Scientist: Our starting design is a 93-residue helical minibinder against a bacterial DUF4145 domain-containing protein.

Target: MISGIGYRKAIEFLVKDYLIFLNPENKEKILKQQLSPCINMLDNHNIKEIARRAAWLGNDETHYMRKWEDKDINDLKKLIEVTVYFIAMDVSAKKYLEEMK

Starting design: PLSEEEIEAKVAGVEEAEREAIDAAFSGELSIEEAVERFDERLKEYLGKGSIMALYLHARLEAYLKSRSREEVEKRGEGLLEVLRIPLSSDFQ

A model of the two together, with the target as the first chain:
């Protein structure tokens, strides 16, 4: 079984790796930043808001808070999945555009 | 939908392929581009041609090899498992 800490790490890797892919010169800044400022650097509104909600659920699970009583680990998994697919599609599109210059 | 065993086999295969690519790139045996191409061939084997997850993992490994030390790449391996396992389990209710 995967813990909430593992999902929080997955969110962090997803967002930071994507930001570094977009702007490799920001590598050291991104690696040192907390997750919330990194999420704020995302340009797409929907993915930014999805990543925020995934981070909120990850924090609730870690601290065992009741703010999101109707949401559980399966909702966190779905939010991460949406984030993964969005990033993968954007990265794929950008790589194709680079190859077809 | 995939069984738990099938999912773990795919994850293990991808982890092995990634480790091989990392080793080849940092040893100098292959250029970064060659190592990533070899990894991509293995990704197609485990995840299928056209897999969005394979495209993501390809781009992620390339970014790692270009921007991080070997130690940093190896230390961050814990996140790979979740990034891959969740979409493979895509029958969430």
């Amino acid at each position: 079984m995967i813990s909430g800490i593992g999902y929080r790490k997955a969110i962090e890797f997803l967002v930071k790796d994507y930001l570094i892919f977009l702007n490799p010169e920001n590598k050291e800044k991104i690696l040192k930043q907390q997750l919330s400022p990194c999420i704020n650097m995302l340009d797409n509104h929907n993915i930014k808001e999805i990543a925020r909600r995934a981070a909120w659920l990850g924090n609730d699970e870690t601290h065992y808070m009741r703010k999101w009583e109707d949401k559980d680990i399966n909702d966190l998994k779905k939010l991460i999945e949406v984030t993964v697919y969005f990033i993968a599609m954007d990265v794929s599109a950008k790589k194709y555009l680079e190859e077809m210059k | 939908p995939l069984s738990e065993e099938e999912i773990e086999a795919k994850v293990a295969g991808v982890e092995e392929a990634e480790r091989e690519a990392i080793d080849a790139a940092f040893s100098g045996e292959l250029s970064i581009e060659e190592a990533v191409e070899r990894f991509d061939e293995r990704l197609k084997e485990y995840l299928g041609k056209g897999s969005i997850m394979a495209l993501y993992l390809h781009a992620r490994l390339e970014a790692y090899l270009k921007s991080r030390s070997r130690e940093e790449v190896e230390k961050r391996g814990e996140g790979l498992l979740e990034v891959l396992r969740i979409p493979l389990s895509s029958d969430f209710q």

How does it sit?

Colleague: It has no reliably predicted position on the target, so its contacts are unknown. The structures and binding outcomes here are all predictions, with no affinity measurements behind them.

Scientist: Take it as the parent sequence, the best so far. What does R76K do in the binder's fourth helix?

Colleague: The mutation is predicted to weaken binding. Lysine keeps the charge, but without a dependable pose the cause is unclear.

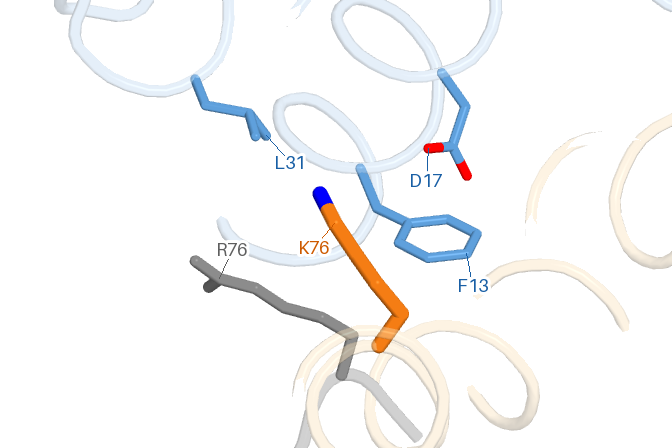
R76K near target F13, D17 and L31, with the old side chain gray, the new one orange and target residues blue. Only one of the repeated predictions is pictured each time, with dashes for its possible hydrogen bonds; the text counts only contacts that most of the models share.

Scientist: And Y56L/E62W, in the third helix?

Colleague: Weaker binding is predicted. The placement stays uncertain, and the two effects cannot be separated.

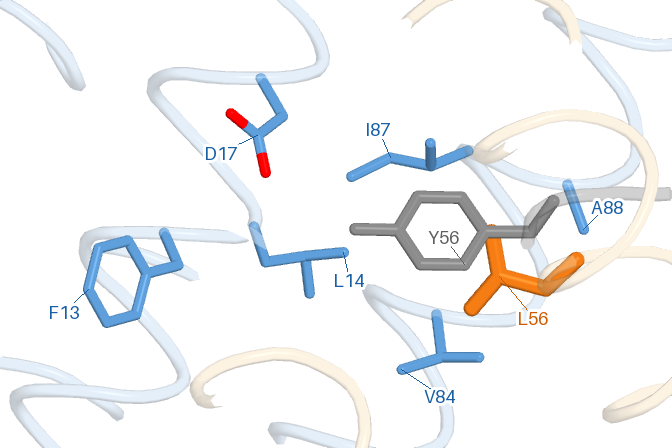
Y56L with target F13, L14, D17, V84, I87 and A88.

Scientist: What about removing two charges from the fourth helix with E72F/R85N?

Colleague: That is also predicted to weaken binding, with no trustworthy contacts to explain why.

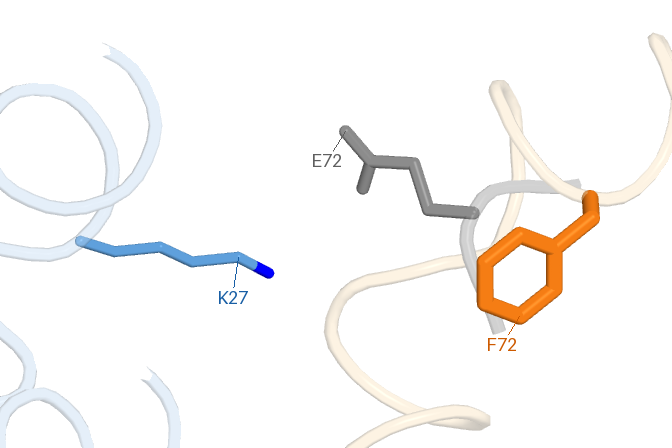
E72F beside target K27.

Scientist: S67Q puts a longer polar side chain at the end of the third helix.

Colleague: Predicted binding hardly changes and the pose stays unresolved, so the mutation is not kept.

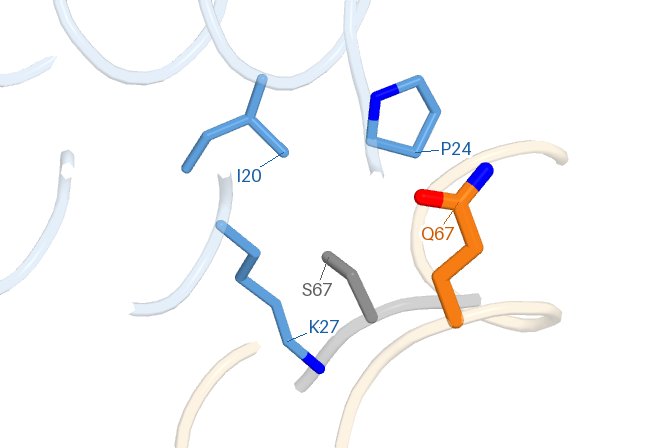
S67Q with target I20, P24 and K27.

Scientist: Suppose that serine turns hydrophobic, in S67I/E72N?

Colleague: The pair is predicted to weaken binding. Both mutants lacking E72 fare poorly, though neither isolates that residue.

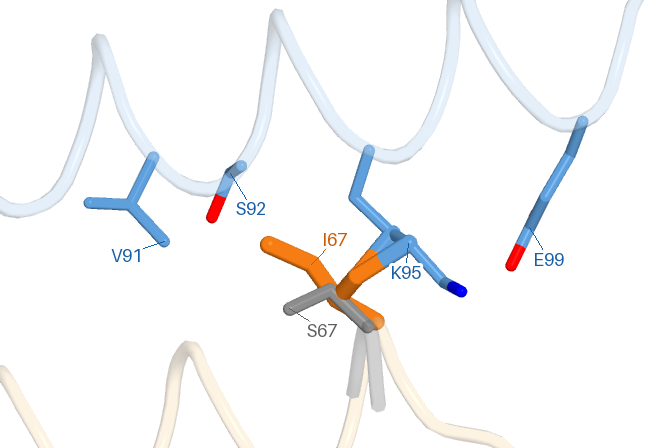
S67I with target V91, S92, K95 and E99, the old binder overlaid on the new pose.

Scientist: How about two lysines in the third helix, I52K/R60K?

Colleague: Binding is expected to weaken. There is still no convincing pose, and the starting design remains the parent sequence.

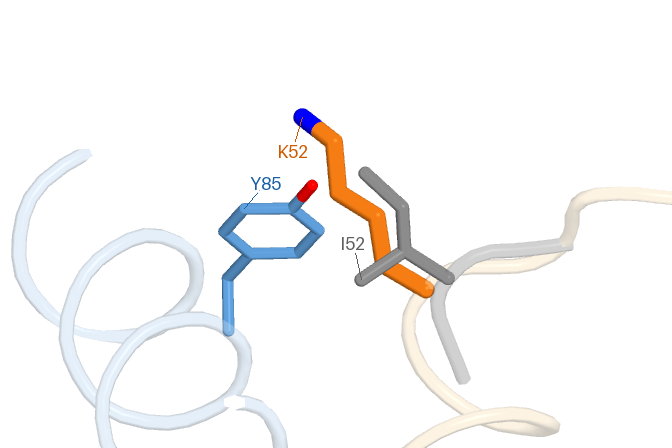
I52K beside target Y85, the old binder overlaid on the new pose.

Scientist: G79D gives a glycine in the fourth helix a side chain. What happens?

Colleague: It is predicted to strengthen binding, and becomes the parent sequence. A credible pose emerges, with D79 against target F13. Aspartate is an unusual partner for an aromatic ring, so replacing flexible glycine may help partly by steadying the helix.

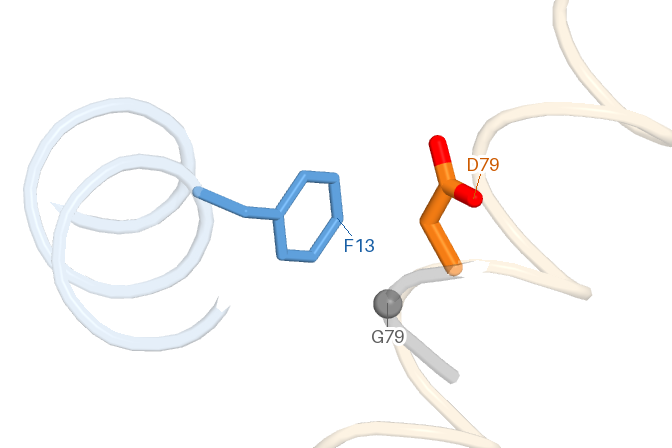
G79D beside target F13.

Scientist: In the third helix, L55 rests on target S92, while A59 grazes target V91 and K95. What does L55F/A59Q do?

Colleague: It is predicted to strengthen binding greatly, and both mutations carry forward. F55 touches target S92 and Y96, and Q59 lies against target K95. Binder Y64 gains contact with target D17, while binder E62 loses a salt bridge to target K95. The larger side chains probably fill the interface better, though neither can be credited alone.

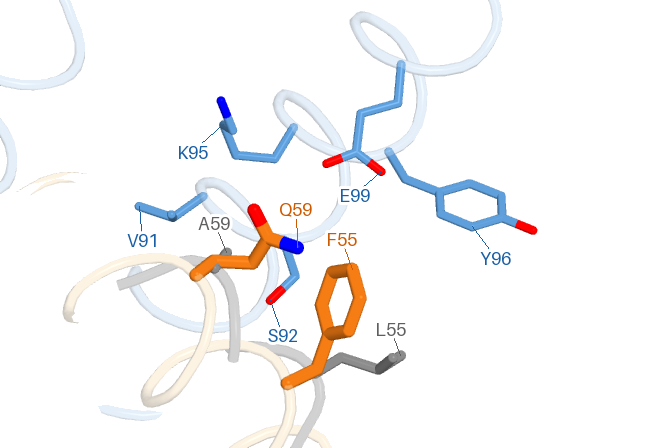
L55F/A59Q with target V91, S92, K95, Y96 and E99.

Scientist: P87, in the fourth helix, contacts target V84 and Y85, and loop residue D91 brushes target K78 and E81. What about P87V/D91Q?

Colleague: Stronger binding is predicted, making this the parent sequence. V87 meets target E81, and Q91 and binder F92 meet target K78. Binder I52 shifts from target A88 and M89 to Y85, and binder Y56 from target V91 to V84. Removing proline may regularize the helix, and removing aspartate may ease repulsion from target E81.

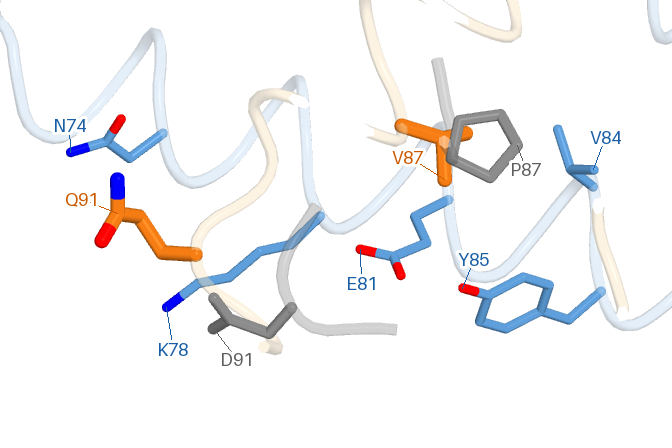
P87V/D91Q with target N74, K78, E81, V84 and Y85.

Scientist: Y56H/Y64A replaces two tyrosines in the third helix. Y56 lies on target V84 and A88, and Y64 packs against and hydrogen-bonds to target D17.

Colleague: This mutant is predicted to weaken binding sharply. H56 keeps those neighbors and adds target I87, but A64 has no lasting contact. A new salt bridge from binder R76 to target D17 does not compensate. Losing the Y64 interaction could be costly, as could putting a more polar ring on a hydrophobic patch.

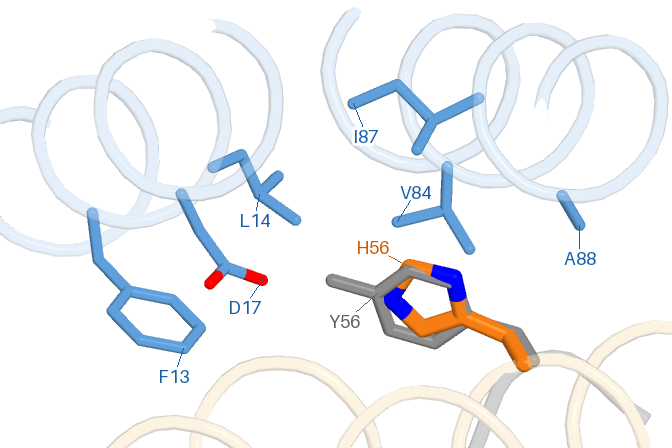
Y56H with target F13, L14, D17, V84, I87 and A88.

Scientist: F55 now touches just target S92. What if we make F55K?

Colleague: The change is predicted to strengthen binding, and joins the parent sequence. K55 lies against target M89, presumably using its hydrocarbon stem. Binder Y56 trades target A88 for L14, and binder Q59 packs against target A88 and hydrogen-bonds to its backbone. Although a few other contacts disappear, the helix may seat better without the bulky ring.

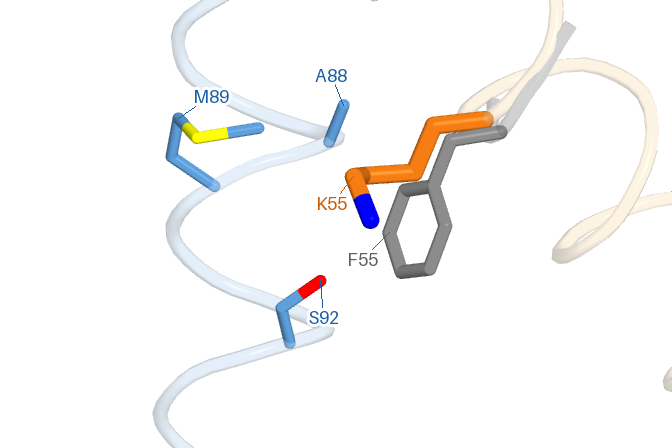
F55K with target A88, M89 and S92.

Scientist: In the fourth helix, L80 contacts target F13, and I86 nestles against target Y7, K77 and I80. How does L80I/I86F fare?

Colleague: Predicted binding becomes much weaker. The new isoleucine still meets target F13, but F86 touches target G6, Y7 and A10, leaving K77 and I80. The ring may not fit the space isoleucine fills, although L80I could contribute too.

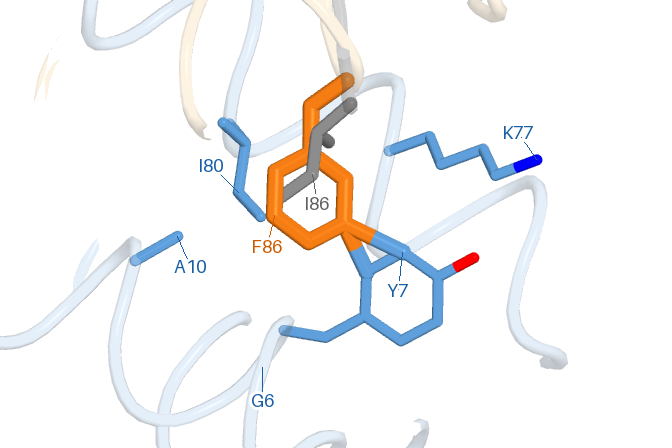
I86F with target G6, Y7, A10, K77 and I80.

Scientist: Y56 sits on target L14, V84 and I87, while F92, in the loop, has no persistent partner. What about Y56F/F92A?

Colleague: Binding is predicted to stay about level, so the parent sequence stands. F56 retains those contacts and adds target A88, and A92 makes none that last. A few contacts appear elsewhere, including a hydrogen bond from binder Q91 to target E81. The tyrosine hydroxyl and the ring at 92 both seem dispensable.

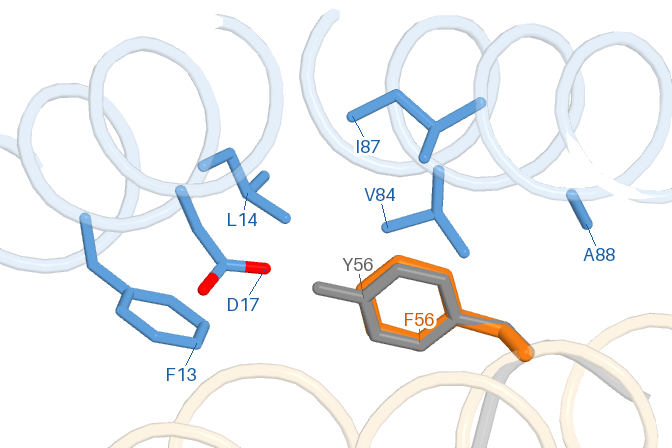
Y56F with target F13, L14, D17, V84, I87 and A88.

Scientist: Loop residue R68 forms a salt bridge with target D17 but sits near the like-charged target K27. And R68K?

Colleague: There is essentially no predicted change, and it is not adopted. K68 loses the bridge and stays near target K27, suggesting that this particular bridge contributes little.

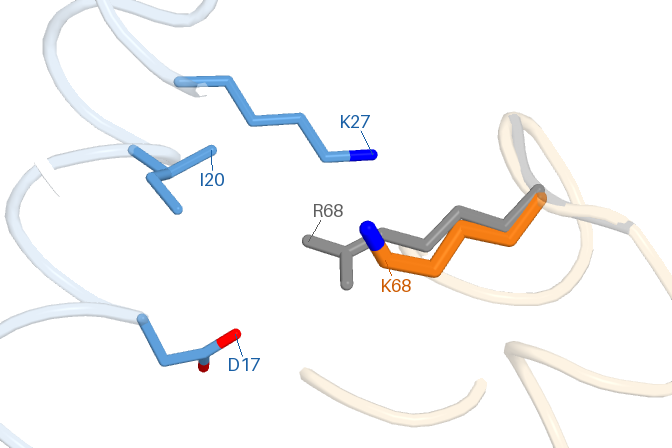
R68K with target D17, I20 and K27.

Scientist: What does I86Q do by itself, where isoleucine meets target Y7, K77 and I80?

Colleague: It is predicted to weaken binding severely. Q86 keeps target Y7 and I80 but loses K77. A polar amide is probably a poor substitute in this largely hydrophobic spot.

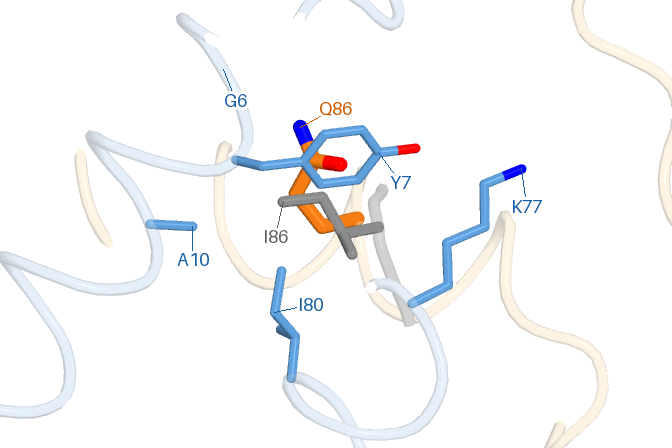
I86Q with target G6, Y7, A10, K77 and I80.

Scientist: I52 leans on target Y85 from the third helix. What if I52V shortens it?

Colleague: Predicted binding is much the same, so isoleucine stays. V52 touches target Y85 and M89, and either branched hydrophobic residue seems adequate.

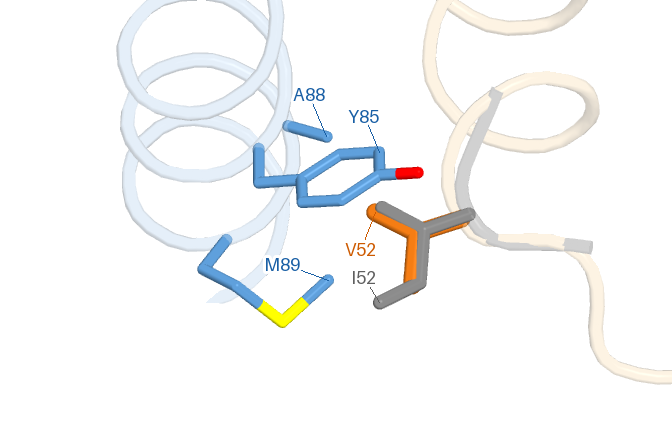
I52V with target Y85, A88 and M89.

Scientist: Y64R offers a positive charge where tyrosine packs against and hydrogen-bonds to target D17.

Colleague: Weaker binding is the prediction. R64 finds no stable partner, despite its complementary charge. As with alanine, the contact vanishes, so tyrosine's rigid ring may be what holds a hydrogen-bond donor in place.

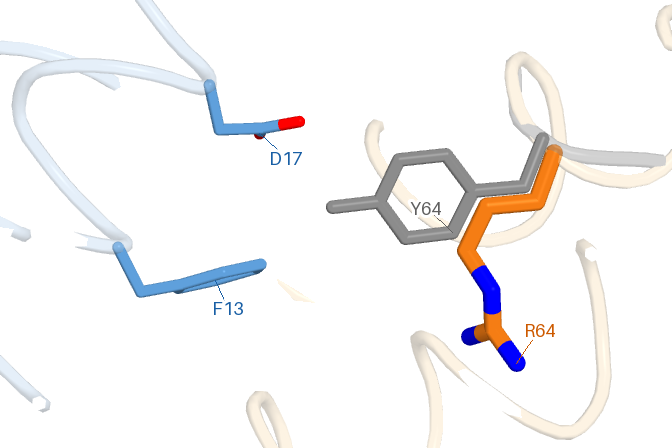
Y64R with target F13 and D17.

Scientist: R60, in the third helix, also forms a salt bridge with target D17. What does R60E do?

Colleague: Reversing that charge is predicted to weaken binding drastically. E60 has no sustained contact, the binder shifts, and its Q59 loses a hydrogen bond to target S92. Attraction to target D17 has probably become repulsion.

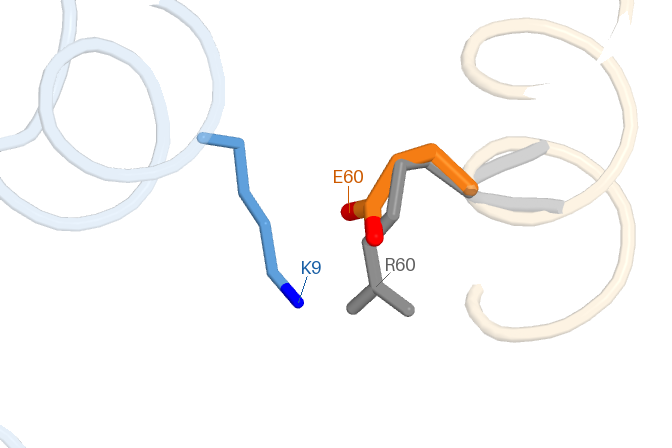
R60E with target K9, the old binder overlaid on the new pose.

Scientist: And R60M/I86T, changing both that bridging arginine and the isoleucine against target Y7, K77 and I80?

Colleague: A large loss of binding is predicted. M60 touches target V91 instead of bridging to D17. T86 keeps its neighbors but offers less hydrophobic surface. Binder K55 and Q59 also lose packing against target M89 and A88, respectively. Either mutation could be responsible, since both positions are sensitive on their own.

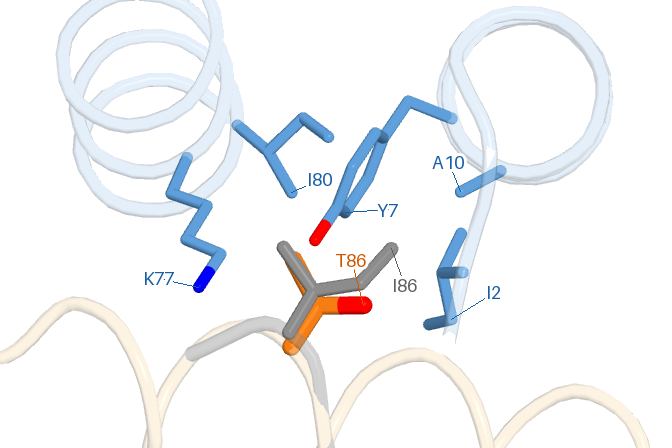
I86T with target I2, Y7, A10, K77 and I80.

Scientist: Which design comes out best overall?

Colleague: The one carrying L55K/A59Q/G79D/P87V/D91Q relative to the start. It has a confidently modelled interface and is predicted to bind far more strongly.

Final design: PLSEEEIEAKVAGVEEAEREAIDAAFSGELSIEEAVERFDERLKEYLGKGSIMAKYLHQRLEAYLKSRSREEVEKRGEDLLEVLRIVLSSQFQ

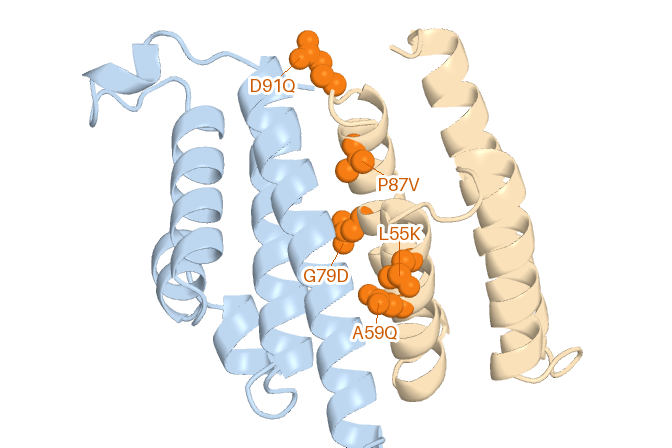
The final complex, with the target pale blue, the binder pale orange and side chains differing from the start as orange spheres.

Scientist: So what does this target want from a binder?

Colleague: The predictions favor two helices combining hydrophobic packing with well-placed polar groups. On the third helix, they favor a branched hydrophobic residue at 52 against target Y85, and tyrosine or phenylalanine at 56 against target L14, V84 and I87. Lysine suits 55, beside target M89, and glutamine at 59 hydrogen-bonds to target S92 and the A88 backbone. Target D17 is best served by binder R60 and Y64.

On the fourth helix, they favor aspartate over glycine at 79, joining binder L80 and V83 around target F13, and isoleucine at 86 against target Y7, K77 and I80. Binder E72 pairs with target K27, while binder V87, S89 and S90 meet target K77 or E81, though their individual importance is untested.

The predictions argue most clearly against a negative charge at 60, losing the tyrosine at 64 and a polar residue at 86, where a bulky ring also looks risky.